Target, a phosphoesterase from Clostridium: MILAVVSDTHKRRSQIRKVLKKIKNADVLIHLGDNAEDVDEMVLAFSNPIYSVRGNCDFSLRSPSERIETIGGKRILITHGHKYSVKYNLMNLKYRALEVGADIVLYGHTHIANIECNDGIWFINPGSASVSRGMFNSIAFIEINNGVITPSIVEIE

Starting design, a 94-residue minibinder: SADARQVARLMAEVRAIARDWLRKNRGRTMEDFYMGDEVTDDDDAAMEALHRVLTRRARFLARRYPGDYGAYDRSFMAFLRRVRDLLGEVEAAA

Structure prediction before any mutation:
Amino acid sequence: MILAVVSDTHKRRSQIRKVLKKIKNADVLIHLGDNAEDVDEMVLAFSNPIYSVRGNCDFSLRSPSERIETIGGKRILITHGHKYSVKYNLMNLKYRALEVGADIVLYGHTHIANIECNDGIWFINPGSASVSRGMFNSIAFIEINNGVITPSIVEIE
Amino acid sequence: SADARQVARLMAEVRAIARDWLRKNRGRTMEDFYMGDEVTDDDDAAMEALHRVLTRRARFLARRYPGDYGAYDRSFMAFLRRVRDLLGEVEAAA
């Protein structure tokens, strides 16, 4: 099972189209907000399940602020991350992950891609597909195969 | 019902947006509209028109389901899937 994780698309249609070309073989799309409305365009091209949450720049009625989903047998905490002060550090987000029993935590907001494993919990930030503060615009993929979680970061031109 | 009537009006607008885009973009497909290598002025105009339709649906559903995100989300996602299906239908008939 392949999950595509995308964040901080910021209404950039050319970047959204590039993302859509990269994720065409994914089983699930997860959009972390800024902007959740960008999912409207993505639904036209991506027919598999889409989960979205709202970011700090989003209209509150389009998506919930956070989701807890079981996908591929793994419990996934899905958040934009702004309400957990993730630009500061991951402490608040780690406490939430332990509280809800998450195997995987997906967050955005920083525009900097990150993959780390902390006490058996994967923390994955896809970076920004449109306005990266790191080296590259990016998305993440998560492969879940026979209970094994394999995350990766992929550059978006 | 008021819901069914709103959906009917909005779907008629979506059909008109799709037909107008196809007429202006002979030789292109709906895939070119949302995945083409370049974003054209026609693409931007059609997507902006579509977004206005989706915003009207979202506002209607927010008033219909105050405080009930689950009902809101199910209805809005169902509407989005109908829009996608309609775009394919309009292309097939062209």

The site on the target has a basic helical stretch (R13, R17, K21, K24) and a second helix that sets acidic E37, D40 and E41 beside hydrophobic V43, L44 and A45. Its other features include the loop from L61 to P64 and the strand residues R54 and R67. All structures and changes in binding here are computed, and none is measured. Each mutant is made from, and compared with, the best design so far, called the reference. Edits always name binder residues.

The first mutant combines F33Y and L50F. F33 hydrogen-bonds through its backbone to target R17, and L50 grazes target L44. Predicted binding under these edits is severely impaired. The mutant cannot be placed reliably on the target. Either larger side chain might disturb the binder's packing, but their effects cannot be separated.

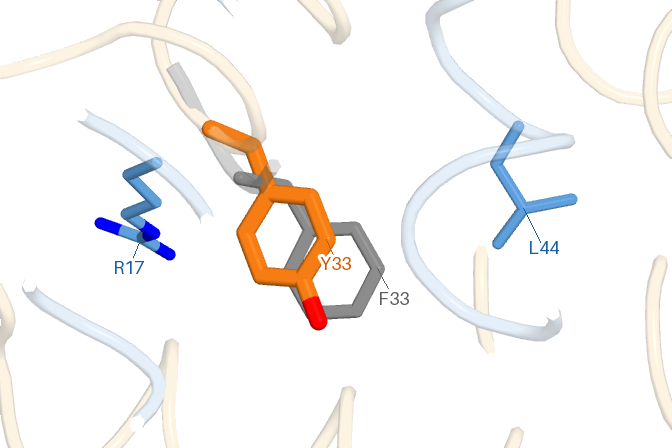
F33Y with target R17 and L44; the old side chain is gray, the new one orange and the target's residues blue. In every panel, a dashed line is a polar contact in that particular model; a bond that most other predictions lack is treated as absent in the text.

Y69D replaces a helix 4 tyrosine that rests against target S63 and P64. Owing to this edit, the modelled complex weakens greatly. No dependable bound arrangement emerges, which suggests that the starting design, with its particular neighbouring residues, relies on the ring to settle against this loop.

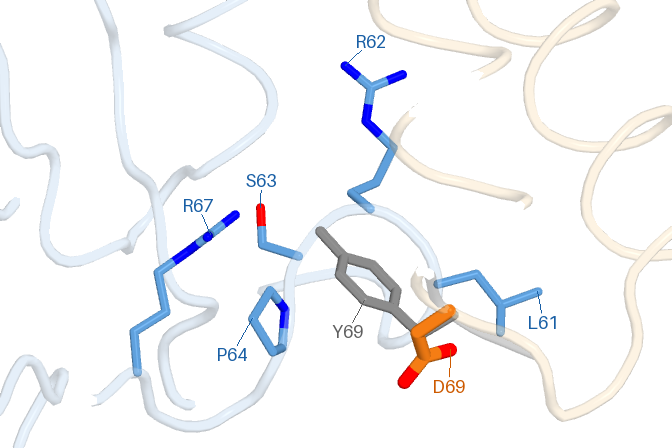
Y69D, overlaid on the earlier design's pose, with target L61 to P64 and R67.

T55R changes a helix 3 threonine with no lasting target contact. The mutant's predicted affinity, compared with that of the reference, is far higher, and it becomes the reference. R55 forms a salt bridge with target E37, binder H51 gains a hydrogen bond to target E41, and binder F76 and M77 meet target D40 and V43, respectively. The gain may owe more to this wider settling, once the branched threonine is gone, than to the charge pair itself.

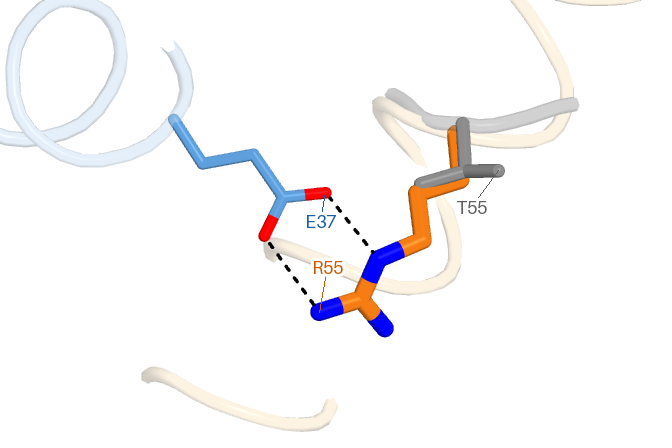
T55R with target E37.

Y72Q replaces a helix 4 ring lying against target R62. The modelled interaction between target and mutant benefits, and the edit is kept. Q72 still touches that arginine, while binder D73 now leans on it and forms a salt bridge with it. Binder L80 also reaches target L44. The slimmer glutamine probably gives the neighbouring acid room to approach.

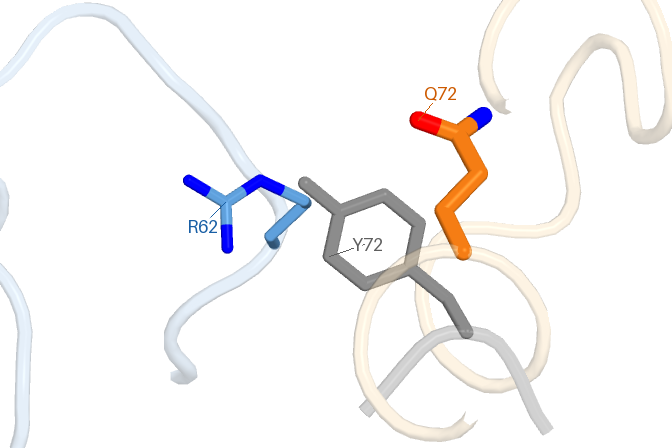
Y72Q with target R62.

E48W puts tryptophan in place of a helix 3 glutamate that only brushes target R13. The edit sharply weakens predicted binding and is dropped. W48 finds no stable partner, and binder E38 and V39 lose contacts with target R17 and R13, respectively. Trading an acid for a bulky ring plausibly reduces attraction to the basic stretch and shifts the nearby binder loop.

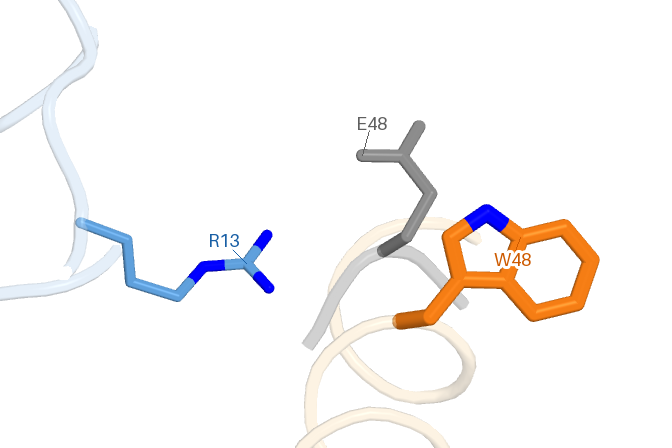
E48W with target R13.

Y34F and D73E come together. Y34, in helix 2, covers target L44 and A45, and D73 pairs with target R62. Computed binding under these edits is improved, so both enter the reference. F34 covers the same patch, while E73 stays against target R62 but moves its salt bridge to target R67. Binder E48 pairs with target R13, although binder E38 and V39 lose contacts. A less polar ring and a longer-reaching acid could each contribute.

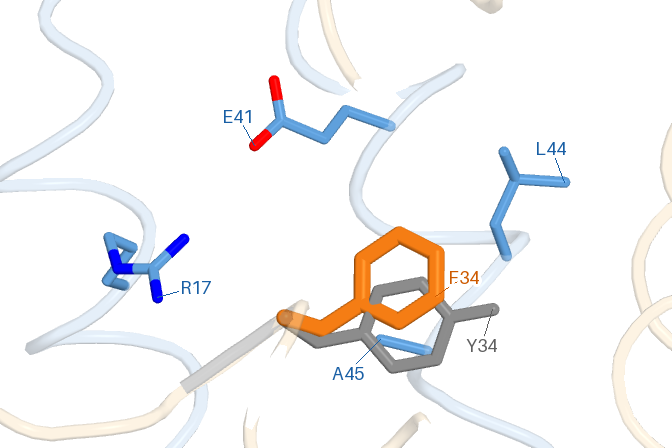
Y34F with target R17, E41, L44 and A45.

R55D reverses the charge of the residue paired with target E37. With this edit, the complex is predicted to stay about as stable as before, and the reference keeps R55. D55 has no regular partner, and hydrogen bonds from binder H51 to target E41 and from binder R84 to target V43 disappear. The contacts do not explain this tolerance, but the salt bridge appears dispensable.

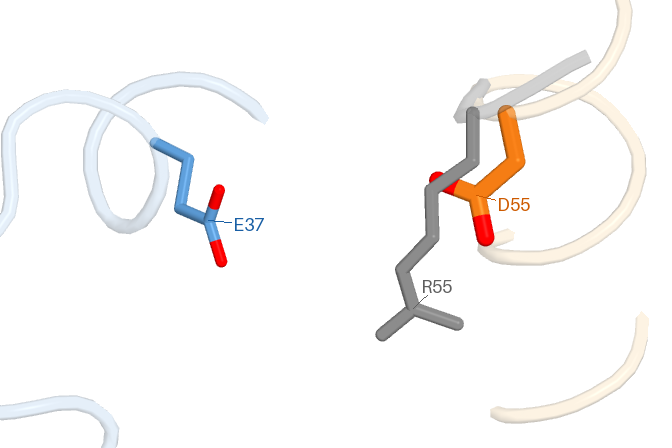
R55D with target E37.

Y69F removes the hydroxyl from a ring that now sits against target L61. The mutant's expected affinity is about the same as that of the reference, which stays unchanged. F69 makes the same contact, so the hydroxyl seems to add little.

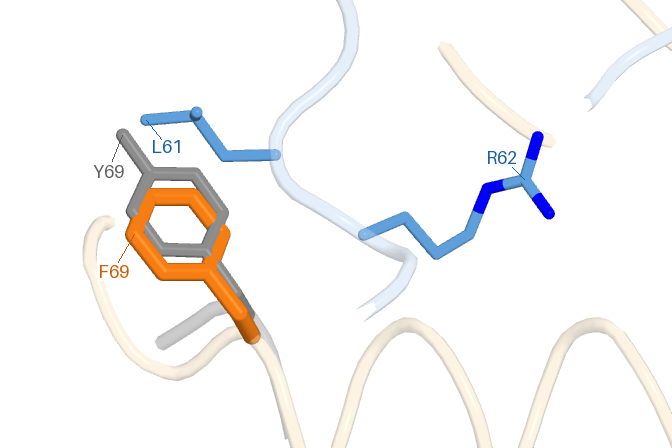
Y69F with target L61 and R62.

The next mutant carries M35L, L80F and R84M. M35 lies against target L20 and K21, and L80 against target D40 and V43. R84 hydrogen-bonds to the target backbone at V43 and F46 and touches target L44 and S47. The predicted interaction suffers badly, and the edits are discarded. No trustworthy complex is obtained. Methionine cannot replace the arginine's hydrogen bonds, though either reshaped hydrophobic residue could also be responsible.

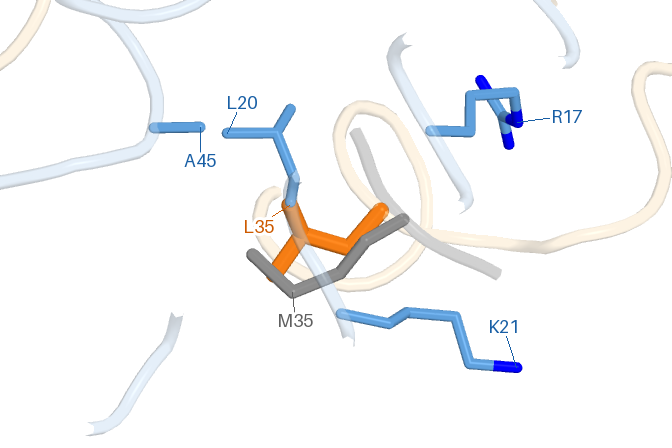
M35L, overlaid on the earlier design's pose, with target R17, L20, K21 and A45.

M47Q alters a helix 3 methionine nestled against target R13 and E41. The edit weakens computed binding, so M47 stays. Q47 hydrogen-bonds to target E41 but gives up the packing. Binder R55 and M77 lose contacts with target E37 and V43, and binder E73 switches its salt bridge from target R67 to R62. A flexible nonpolar side chain probably fits the carbon stems of the two charged residues better than an amide does.

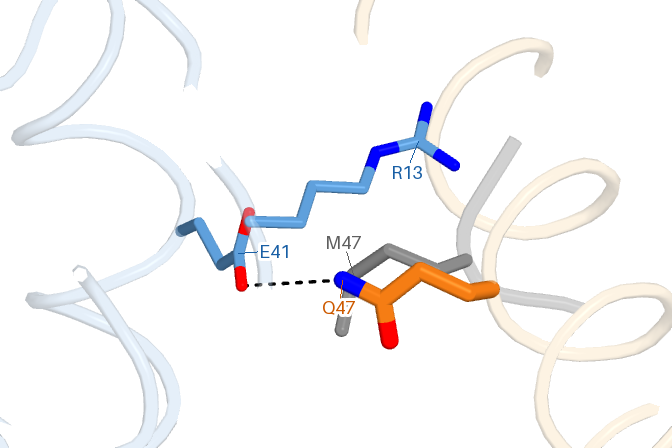
M47Q with target R13 and E41.

F33Y and F34R change adjacent helix 2 residues. The F33 backbone bonds to target R17, and the F34 ring covers target L44 and A45. Binding under this pair is predicted to be impaired, and neither edit is retained. Y33 keeps its backbone bond, and R34 keeps both neighbours while adding a hydrogen bond to the backbone of target L44. Other contacts form nearby, but binder E31 loses its salt bridge with target K24. Charge over a hydrophobic patch may be costly, though F33Y could share the blame.

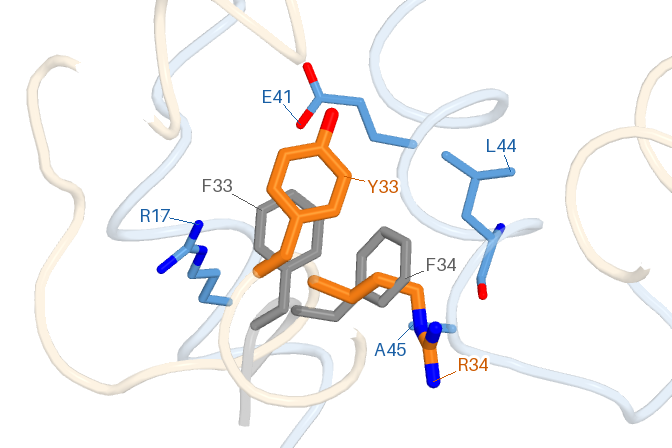
F34R and F33Y with target R17, E41, L44 and A45.

R84I replaces the helix 4 arginine that bonds to the target backbone at V43 and F46 and lies along target L44 and S47. Owing to this edit, the predicted complex weakens markedly, and the reference stands. I84 touches only target L44. The likely cost is the loss of hydrogen bonds that isoleucine cannot make, which a new salt bridge from binder D43 to target R17 does not offset.

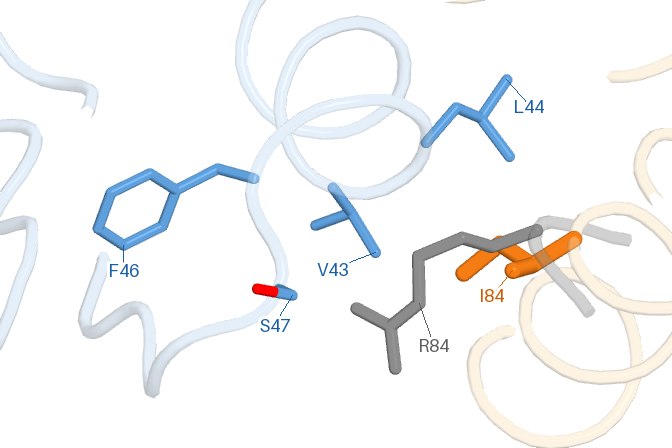
R84I with target V43, L44, F46 and S47.

R84N exchanges the same arginine, with its bonds to the target backbone, for a short amide. The mutant's modelled affinity seems level with that of the reference, which retains R84. N84 hydrogen-bonds to the backbone of target V43 and L44 and to target S47, while binder R81 takes over the bond to target F46. Set beside R84I, this suggests that hydrogen bonding matters more here than charge or length.

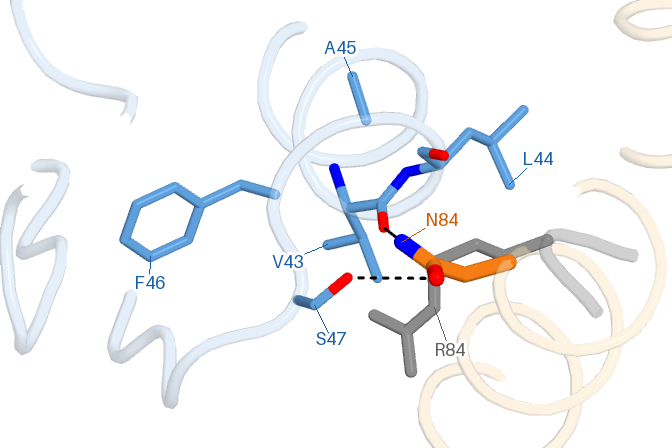
R84N with target V43 to S47.

V39A, Y69D and F76L are made together. The loop residue V39 touches target R17, Y69 touches target L61, and F76 spans target D40 and R62. The computed interaction benefits, and all three edits pass into the reference. A39 stays against target R17 and L76 against target R62, while D69 keeps target L61 and adds a salt bridge with target R54. Binder L54 and L80 gain contacts with target D40 and L44.

Y69D alone is very damaging in the predictions for the starting design, so its effect appears to depend on its surroundings. The changes at binder positions 72, 73 and 76 may let the acid reach its partner, but no single edit can be credited.

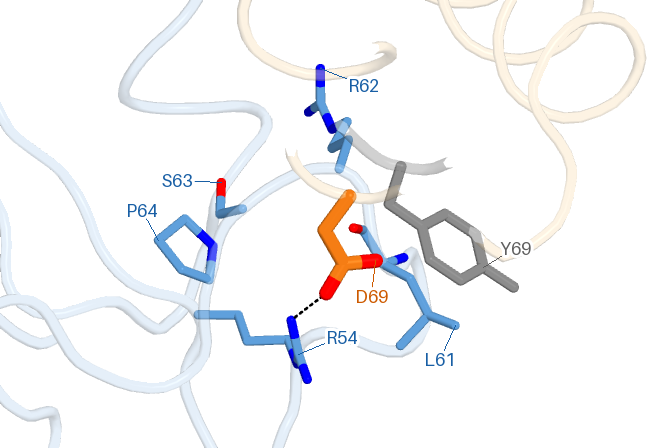
Y69D with target R54 and L61 to P64.

G36R and L54V alter a loop glycine whose backbone bonds to target R17 and a helix 3 leucine resting on target D40. The pair has essentially no effect on predicted binding and is not carried forward. Both contacts survive. R36 brings positive charge close to target R17, but binder D43 forms a salt bridge with that arginine, perhaps balancing the repulsion.

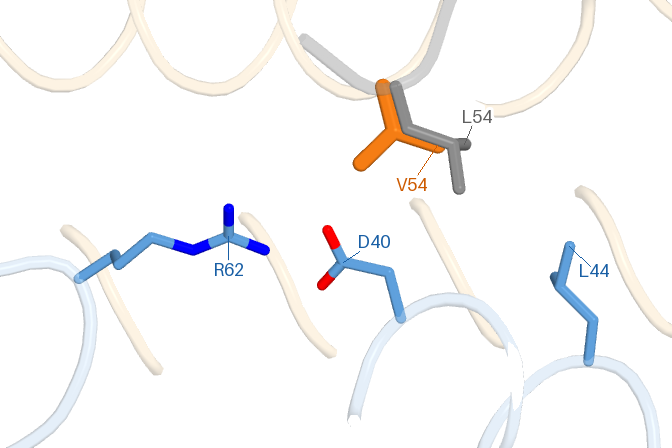
L54V with target D40, L44 and R62.

A45E adds an acid at a helix 3 position with no consistent target contact. Modelled binding under this edit is preserved, and the reference is unchanged. E45 finds no partner either, presumably because it lies outside the interface.

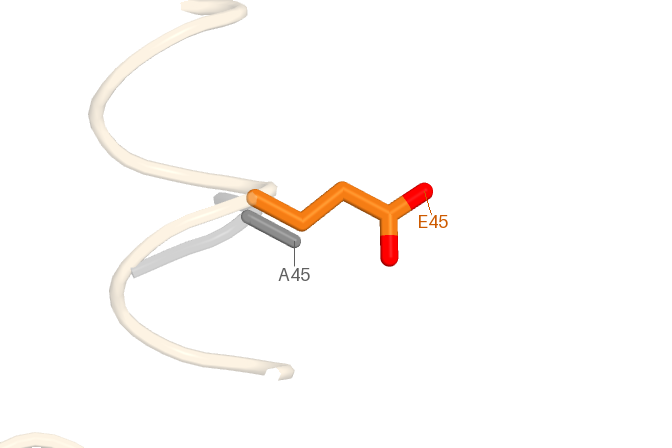
A45E, with no target residue near enough to draw.

E31W, D43Y and D69Q replace three acids. E31 pairs with target K24, D43 skims target R17, and D69 pairs with target R54 while touching target L61. Owing to these edits, the complex is expected to weaken greatly, and none is kept. W31 hardly reaches target L20 and A45, Y43 hydrogen-bonds to target R17, and Q69 lies against target L61 and R62. Two salt bridges are gone, as is the packing of binder M47, and together these losses probably outweigh the new contacts.

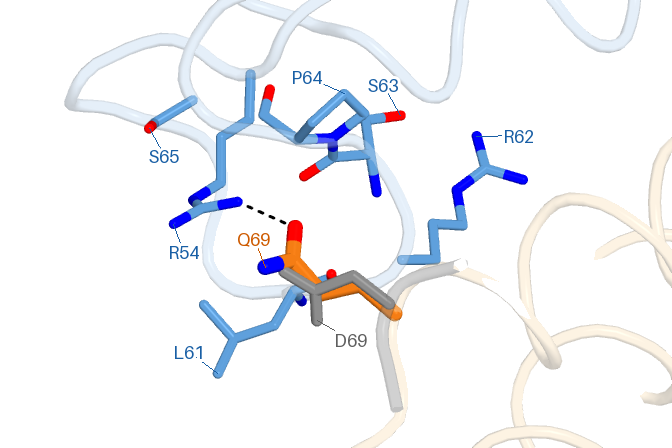
D69Q with target R54 and L61 to S65.

Another mutant combines E31W, D37Y and M47A. E31 and D37 form salt bridges with target K24 and K21, respectively, and M47 sits against target R13 and E41. Its predicted affinity, compared with that of the reference, is far lower, and the reference stands. Its placement is too uncertain for contacts to be read. Removing two charge pairs and most of the methionine is a plausible cause, with each edit's share unknown.

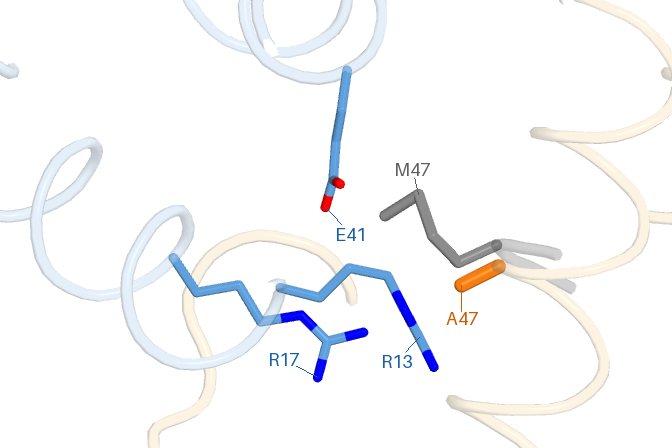
M47A with target R13, R17 and E41.

The best design overall carries Y34F, V39A, T55R, Y69D, Y72Q, D73E and F76L, and is predicted to bind far better than the start.

Final sequence: SADARQVARLMAEVRAIARDWLRKNRGRTMEDFFMGDEATDDDDAAMEALHRVLRRRARFLARRYPGDDGAQERSLMAFLRRVRDLLGEVEAAA

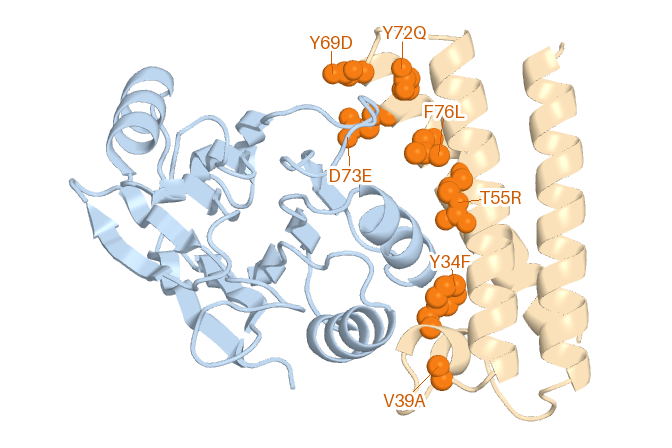
The whole final complex, with the target pale blue, the binder pale orange and the side chains that differ from the start as orange spheres.

The predictions favor a binder that covers the target's hydrophobic residues with nonpolar side chains and meets its basic residues with acids. Binder F34, M77, L80 and V83 cover target V43 to A45, binder M35 meets target L20, and binder M47 lies along target R13 and E41. Acids at binder positions 31, 37, 48, 69 and 73 pair with target K24, K21, R13, R54 and R67, respectively, although the acid at 69 is favored only alongside other edits.

On the binder, position 84 needs a side chain that can hydrogen-bond to the target backbone, with arginine or asparagine serving. Glutamine is preferred to tyrosine at 72, and arginine to threonine at 55, though positive charge there seems optional. The predictions argue against a nonpolar residue at 84, a polar amide at 47, aromatic rings in place of the acids facing the target's basic helix and, less certainly, arginine at 34.